Student: What surface does this nanobody cover, and how do we know? Its target is a stress-response A/B barrel domain-containing protein from the unclassified Parcubacteria group.

Target sequence: MIIHVALFKWRSEAAPATIEKLINDIRGLKNKIPQIVDIYVGENFSKWAKEYTHAVVVTTRSREDLDAYRAHSDHKPIADLCDSLEADSIGFDFES

Starting nanobody: EVQLVESGGGLVQAGGSLRLSCVASGIIIRDDVMAWYRQPPGNERDWVATINENLPVYADSVKGRFTVSRDNAKNTLYLQMNSLEPEDTATYYCWDYQNNIWGQGTLVTVSS

The two are predicted to dock like this:
């Protein structure tokens, strides 16, 4: 099982309603991208997250499936949007 | 009917300038996240620029040369392209994120 983790700190100029829509659209990718085994998206409630406010966790069966997820036509515009609205992000992939 | 229609593409010499327009009908784009993408011949569609309210963000390959802007009175998104290079040759598309609508594209050809 491949575990793909992304943590986001958003630009202060990014509208909260836009971030909320983006988070919901990321959650909805489960229904559009067959390579996703599970996807978890949420707002942080811990005091140890520094300035990162949201996390995305995607699971796939293989590294090939993770690559297919990243390249998927429904994912690419969403990823581009995350890149344009983030002030910083951390990506962390591991096998479990 | 909801549409985005791009225009302003054409043939231009390297070093030249073009302004692309994306006119929206059936929706109001004032508060929408809008983006420009381009698809070079035989390649994947690549991100160019995004505008969220008054926050523009650009791909590294176009920073300092391209400017995205919006005219709310005309319900139109613009891409001002300066210092054009042959690698800027592509079909350019606009995208409205809130409505998930793409335009049909406008071809830009930059000759050396």
């Amino acid at each position: 099982m491949i575990i793909h983790v992304a943590l986001f700190k958003w630009r202060s100029e990014a509208a909260p309603a836009t971030i909320e829509k983006l988070i919901n659209d990321i959650r909805g990718l489960k229904n559009k991208i067959p390579q996703i085994v599970d996807i978890y998206v949420g707002e942080n409630f811990s005091k140890w997250a520094k300035e990162y406010t949201h996390a995305v966790v995607v699971t796939t069966r293989s590294r090939e499936d993770l690559d297919a997820y990243r390249a998927h036509s429904d994912h690419k515009p969403i990823a581009d949007l995350c890149d344009s609205l983030e002030a910083d992000s951390i990506g962390f992939d591991f096998e479990s | 009917e909801v549409q985005l229609v791009e225009s302003g593409g054409g043939l231009v010499q390297a070093g030249g300038s073009l302004r692309l327009s994306c006119v929206a009908s059936g929706i109001i784009i004032r508060d929408d996240v809008m983006a420009w993408y381009r698809q070079p011949p035989g390649n994947e569609r690549d991100w160019v620029a995004t505008i969220n309210e008054n926050l523009p963000v650009y791909a590294d390959s176009v920073k300092g040369r391209f400017t995205v802007s919006r005219d709310n009175a005309k319900n139109t998104l613009y891409l001002q392209m300066n210092s054009l290079e042959p690698e800027d040759t592509a079909t350019y598309y606009c995208w409205d994120y809130q409505n998930n609508i793409w335009g049909q594209g406008t071809l830009v050809t930059v000759s050396s």

Tutor: It covers a mostly helical patch and an adjoining loop. The target's Leu22, Pro77, Leu81 and Leu85 offer nonpolar surface, among polar residues such as Thr18, Lys21, Asp25, Asp80 and Ser84, while the loop includes Arg11 to Ala15. All the structures and binding effects we discuss are computed, not measured. Numbering runs sequentially along each chain, with no antibody scheme.

Student: What happens when the binder takes Asn52Arg in CDR2 and Tyr97Lys in CDR3?

Tutor: Predicted affinity falls sharply. At the start, Asn52 rests on the target's Leu85. Tyr97 lies against the target's Lys21, Leu22, Asp25 and Leu81, hydrogen bonding to Asp25 and the Leu22 backbone. The variant cannot be placed reliably, so its contacts are unknown. Losing the ring is a plausible cause, but the swaps come together. The start remains our working design.

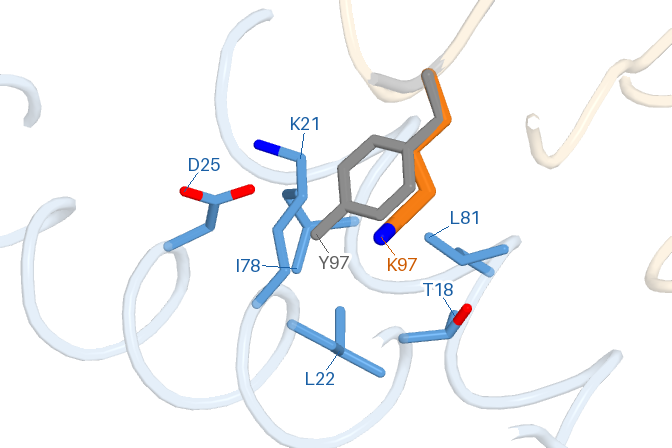
Tyr97Lys laid onto the earlier pose, with the old side chain gray, the new one orange and target residues, including Lys21, Asp25 and Leu81, blue. Dashes in these pictures mark polar contacts in a single prediction; only those that persist from model to model count as bonds in the text.

Student: What about Tyr97Trp alone?

Tutor: That variant is a poorer predicted binder. Tryptophan keeps a hydrogen bond to the target's Asp25 and reaches Thr18, but loses the packing against Asp25 and the bond to the Leu22 backbone. The larger ring may fit less comfortably in this setting.

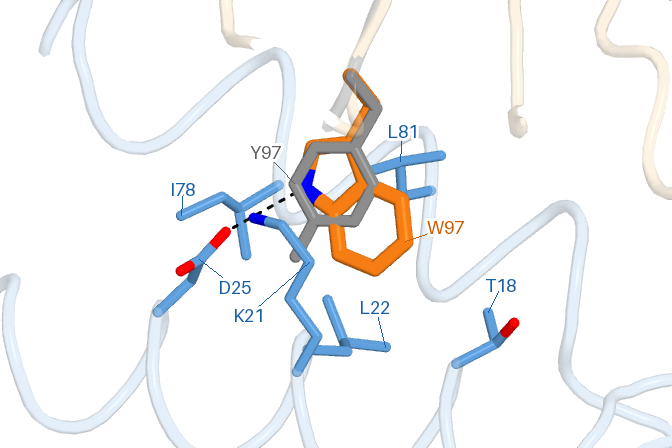
Tyr97Trp beside the target's Thr18, Lys21, Leu22, Asp25 and Leu81.

Student: And Asn54Gly, in CDR2?

Tutor: Predicted affinity is about the same. Neither residue makes a lasting contact with the target, so there is apparently little to lose. The working design keeps Asn54.

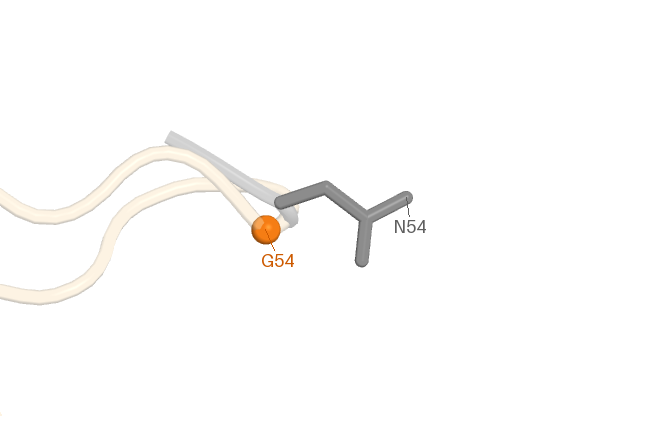
Asn54Gly, with no target residue near enough to draw.

Student: Suppose Leu55His in CDR2 comes with Gln98Glu in CDR3.

Tutor: The pair leaves predicted affinity roughly level. Histidine lies against the target's Arg11 and Glu13, as leucine does, and adds a hydrogen bond to Arg11. Position 98 trades contact with the target's Lys21 for a hydrogen bond to Thr18. Such bonds may only repay the cost of taking polar groups away from water. Neither swap is kept.

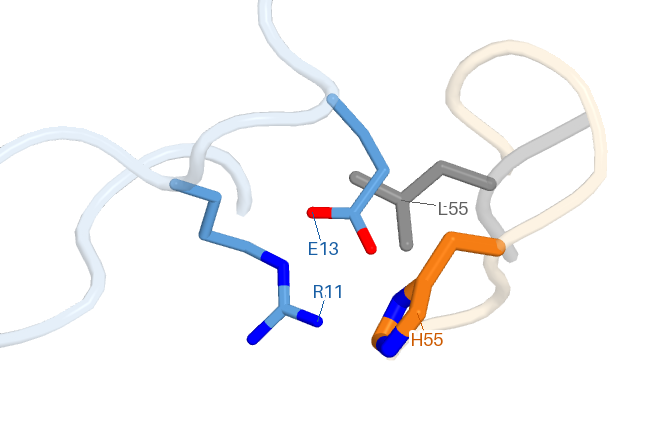
Leu55His beside the target's Arg11 and Glu13.

Student: How does Tyr97Ser fare?

Tutor: It is a much poorer predicted binder. No dependable arrangement of the complex emerges. Since this is a single swap, the loss traces to position 97, where serine is probably too short to replace the ring's packing across the target's Lys21, Leu22 and Leu81.

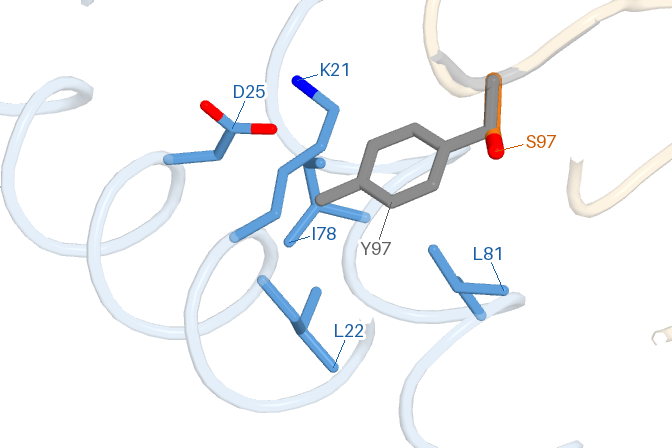
Tyr97Ser laid onto the earlier pose, near the target's Lys21, Leu22, Asp25 and Leu81.

Student: What does Pro56Leu do in CDR2?

Tutor: Predicted affinity rises, and Leu56 joins the working design. Neither proline nor leucine touches the target steadily, so direct contact does not explain it. Elsewhere, the backbone of the binder's Arg45 gains a hydrogen bond to the target's Lys76, and the binder's Trp102 meets the target's Pro77. Proline restricts the backbone, so replacing it might let the nanobody settle differently.

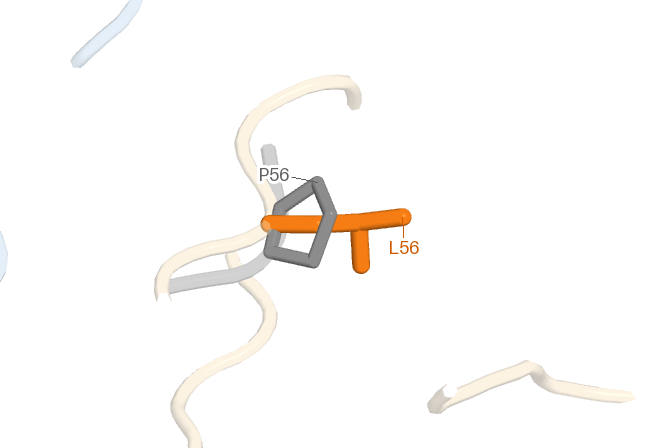
Pro56Leu, with no target residue close enough to show.

Student: What about Asp31Asn in CDR1 together with Asn52Glu?

Tutor: This variant is a better predicted binder, and both swaps are carried forward. Position 31 has no steady contact before or after. Asn52 only grazes the target's Ala15 and Thr18 in the preceding design, whereas Glu52 hydrogen bonds to Thr18 and the Ala15 backbone and rests against Thr18 and Leu85. That points to position 52, though the pair alone cannot settle it.

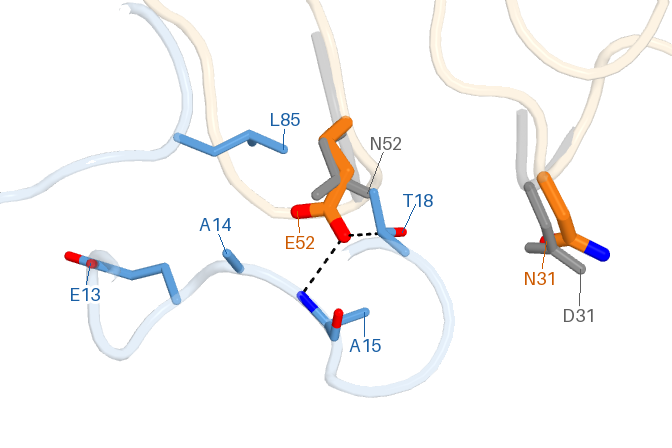
Asn52Glu and Asp31Asn, with the target's Ala15, Thr18 and Leu85.

Student: And Glu52Asn, leaving Asn31 in place?

Tutor: Predicted affinity falls, so Glu52 stays. Asparagine here still bonds to the target's Thr18 and touches Leu85, but misses the Ala15 backbone. The binder's Thr50 also loses its hydrogen bond to the target's Ser84. This isolates a contribution from glutamate, whose longer reach and carboxylate probably suit accepting a bond from a backbone NH.

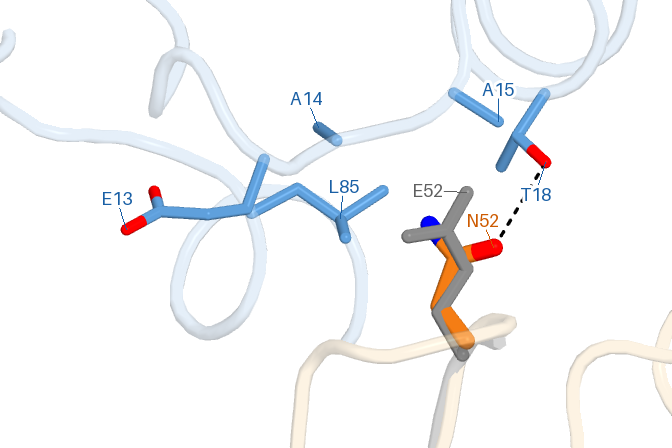
Glu52Asn near the target's Ala15, Thr18 and Leu85.

Student: What does Tyr97Ser do in this working design?

Tutor: Again, predicted affinity falls steeply. Tyrosine now touches the target's Ile78 as well as its earlier partners, while serine merely brushes Lys21 and Leu81 and makes neither hydrogen bond. A hydroxyl seems of little use without the ring that positions it and covers the nonpolar surface.

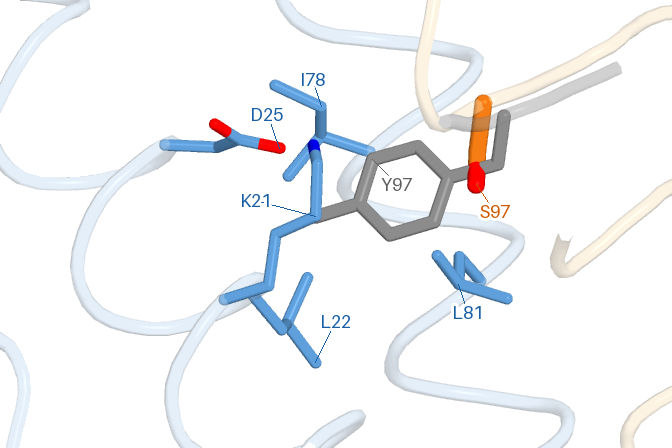
Tyr97Ser among the target's Lys21, Leu22, Asp25, Ile78 and Leu81.

Student: How about Glu52Ile with Trp95Ile, in CDR3?

Tutor: Together they make a far poorer predicted binder. Ile52 lies against the target's Ser84 and Leu85, but its side chain cannot form glutamate's hydrogen bonds. Ile95 loses the contact that tryptophan makes with the target's Pro77. Aromatic faces stack well on proline rings, so either loss could matter, and their shares cannot be separated.

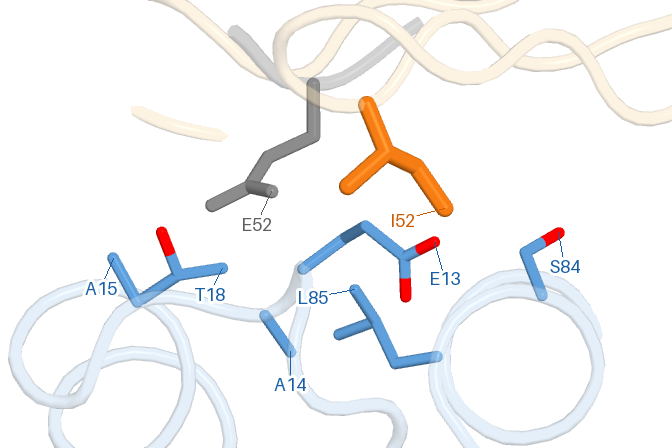
Glu52Ile near the target's Ala15, Thr18, Ser84 and Leu85.

Student: What comes of Thr50Ser, in CDR2?

Tutor: Predicted affinity falls. Both residues hydrogen bond to the target's Ser84, but only threonine also packs against it. Its extra methyl group probably fills space there and may steady the hydroxyl.

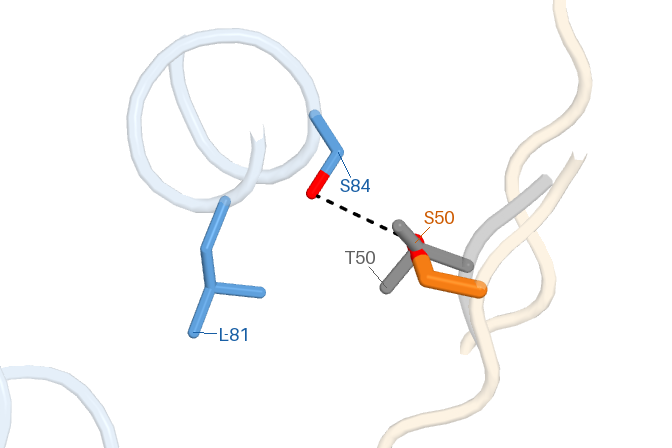
Thr50Ser beside the target's Leu81 and Ser84.

Student: And Thr50Ile combined with Glu52Val?

Tutor: The result is a poorer predicted binder. Ile50 loses the hydrogen bond to the target's Ser84 and only skims that helix. Val52 keeps contact with the target's Leu85 but gives up Ala15 and Thr18. The binder's Asp46 gains a salt bridge to the target's Lys76, though it also nears the like-charged Asp80. Both swaps remove polar partners, which plausibly accounts for the loss.

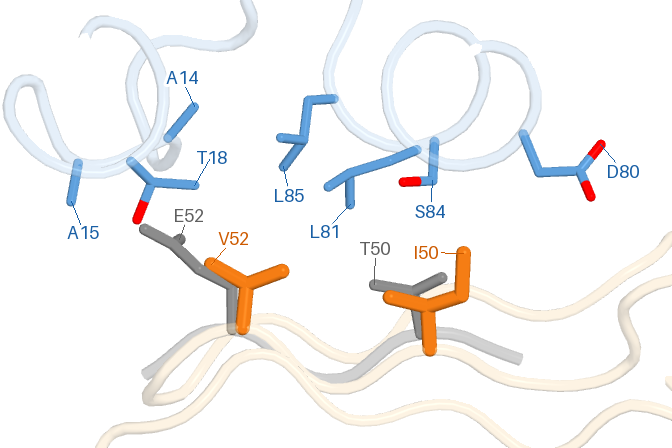
Glu52Val and Thr50Ile, with the target's Ala15, Thr18, Asp80, Ser84 and Leu85.

Student: What if Glu52Phe is paired with Gln98Asn?

Tutor: With that pair, predicted affinity falls. Phenylalanine touches the target's Glu13, Ala14 and Leu85 but lacks glutamate's hydrogen bonds. Position 98 hardly reaches the target's Lys21 with either residue. The binder's Val33 also loses the target's Leu81, and Tyr97 loses Ile78. Nonpolar bulk at 52 seems a poor substitute for the bonds, although this variant does not isolate it.

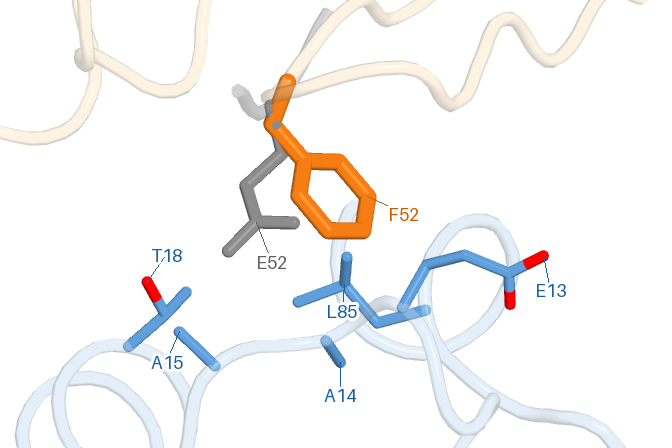
Glu52Phe near the target's Glu13, Ala14, Ala15, Thr18 and Leu85.

Student: How does Tyr97Trp fare in the present working design?

Tutor: Predicted affinity is essentially unchanged, and Tyr97 stays. Tryptophan covers all of tyrosine's partners, adds the target's Thr18 and keeps the hydrogen bond to Asp25, though not the one to Leu22. The binder's Asn54 and Leu55 also gain contacts with the target's loop. Those gains, or the retained packing on Asp25, may explain why a swap that costs something in the starting design is tolerated here.

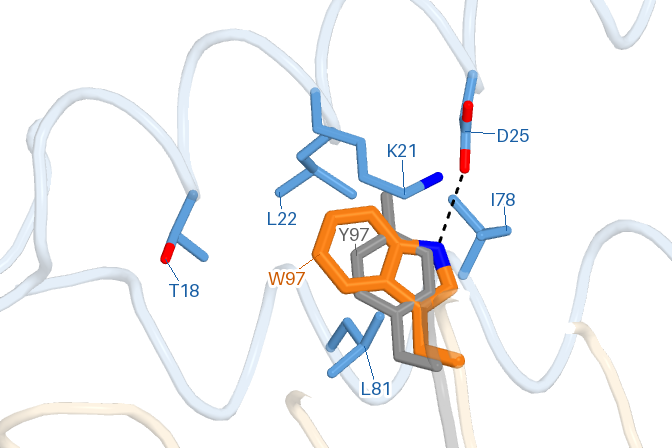
Tyr97Trp among the target's Thr18, Lys21, Leu22, Asp25, Ile78 and Leu81.

Student: What about Thr50Asp with Tyr97His?

Tutor: This is a far poorer predicted binder. The variant has no trustworthy placement, so any reason is conjecture. Histidine is smaller and more polar than tyrosine and may cover the target's leucines badly. Aspartate puts a charge where threonine fits against the target's Ser84, not far from the acidic Asp80.

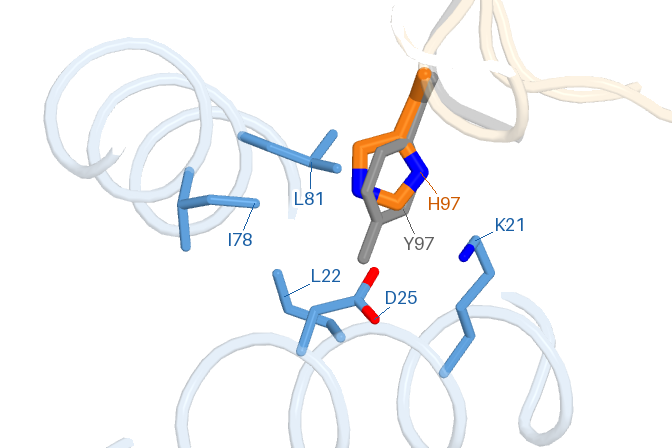
Tyr97His laid onto the earlier pose, near the target's Leu22, Asp25 and Leu81.

Student: And Val33Thr in CDR1 with Gln98Asn?

Tutor: Predicted affinity rises, and both swaps enter the working design. Threonine, similar in shape to valine, keeps the contact with the target's Leu81. Asn98 settles against the target's Lys21, which Gln98 only grazes. The binder's Asn54 gains packing and a backbone hydrogen bond at the target's Glu13, and Leu55 reaches Ala14. A closer fit along that loop may help, but neither swap can take the credit alone. Tyr97 loses its bond to the target's Leu22 backbone, so that bond appears dispensable.

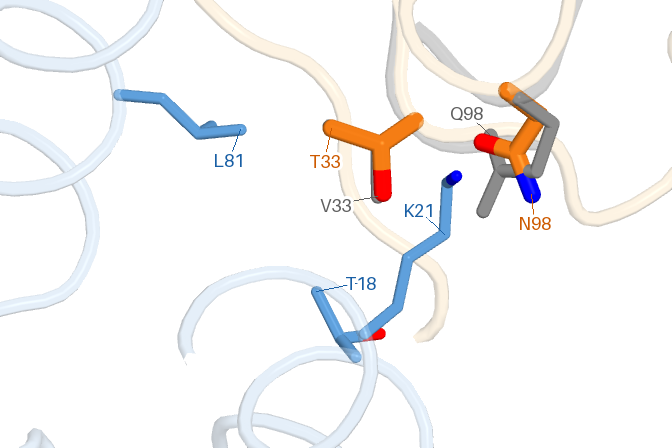
Val33Thr and Gln98Asn, with the target's Thr18, Lys21 and Leu81.

Student: Which design comes out best overall?

Tutor: This one, carrying Asp31Asn, Val33Thr, Asn52Glu, Pro56Leu and Gln98Asn. It is a far better predicted binder than the start, and its interface is modelled with confidence.

Final sequence: EVQLVESGGGLVQAGGSLRLSCVASGIIIRNDTMAWYRQPPGNERDWVATIEENLLVYADSVKGRFTVSRDNAKNTLYLQMNSLEPEDTATYYCWDYNNNIWGQGTLVTVSS

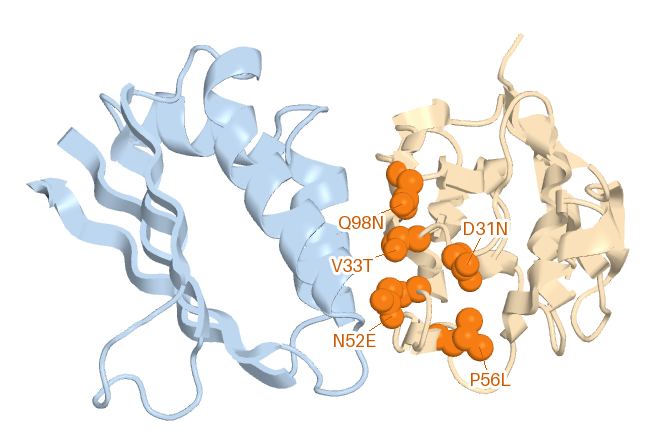
The whole final complex, with the target pale blue, the binder pale orange and side chains that differ from the start as orange spheres.

Student: So what does this target want from a binder?

Tutor: The predictions favor a large aromatic residue at binder position 97 that covers the target's Lys21, Leu22, Ile78 and Leu81 and donates a hydrogen bond to Asp25. Tyrosine serves, and tryptophan at best matches it. At 52 they favor glutamate, bonding to the target's Thr18 and Ala15 backbone, and at 50 threonine, which both bonds to and packs against the target's Ser84. Leu56 is favored over proline, apparently indirectly, and Thr33 and Asn98 are favored as a pair.

Around these, the binder's Tyr37 and Trp47 meet the target's Asp80, and its Trp95 and Trp102 meet the target's Pro77, though no single swap tests them. The predictions argue against serine at 97 or 50 and asparagine at 52. Nonpolar residues at 52 also look unfavorable, although each comes with a second swap. An extra hydrogen bond, as from His55 or Glu98, does not by itself promise higher predicted affinity.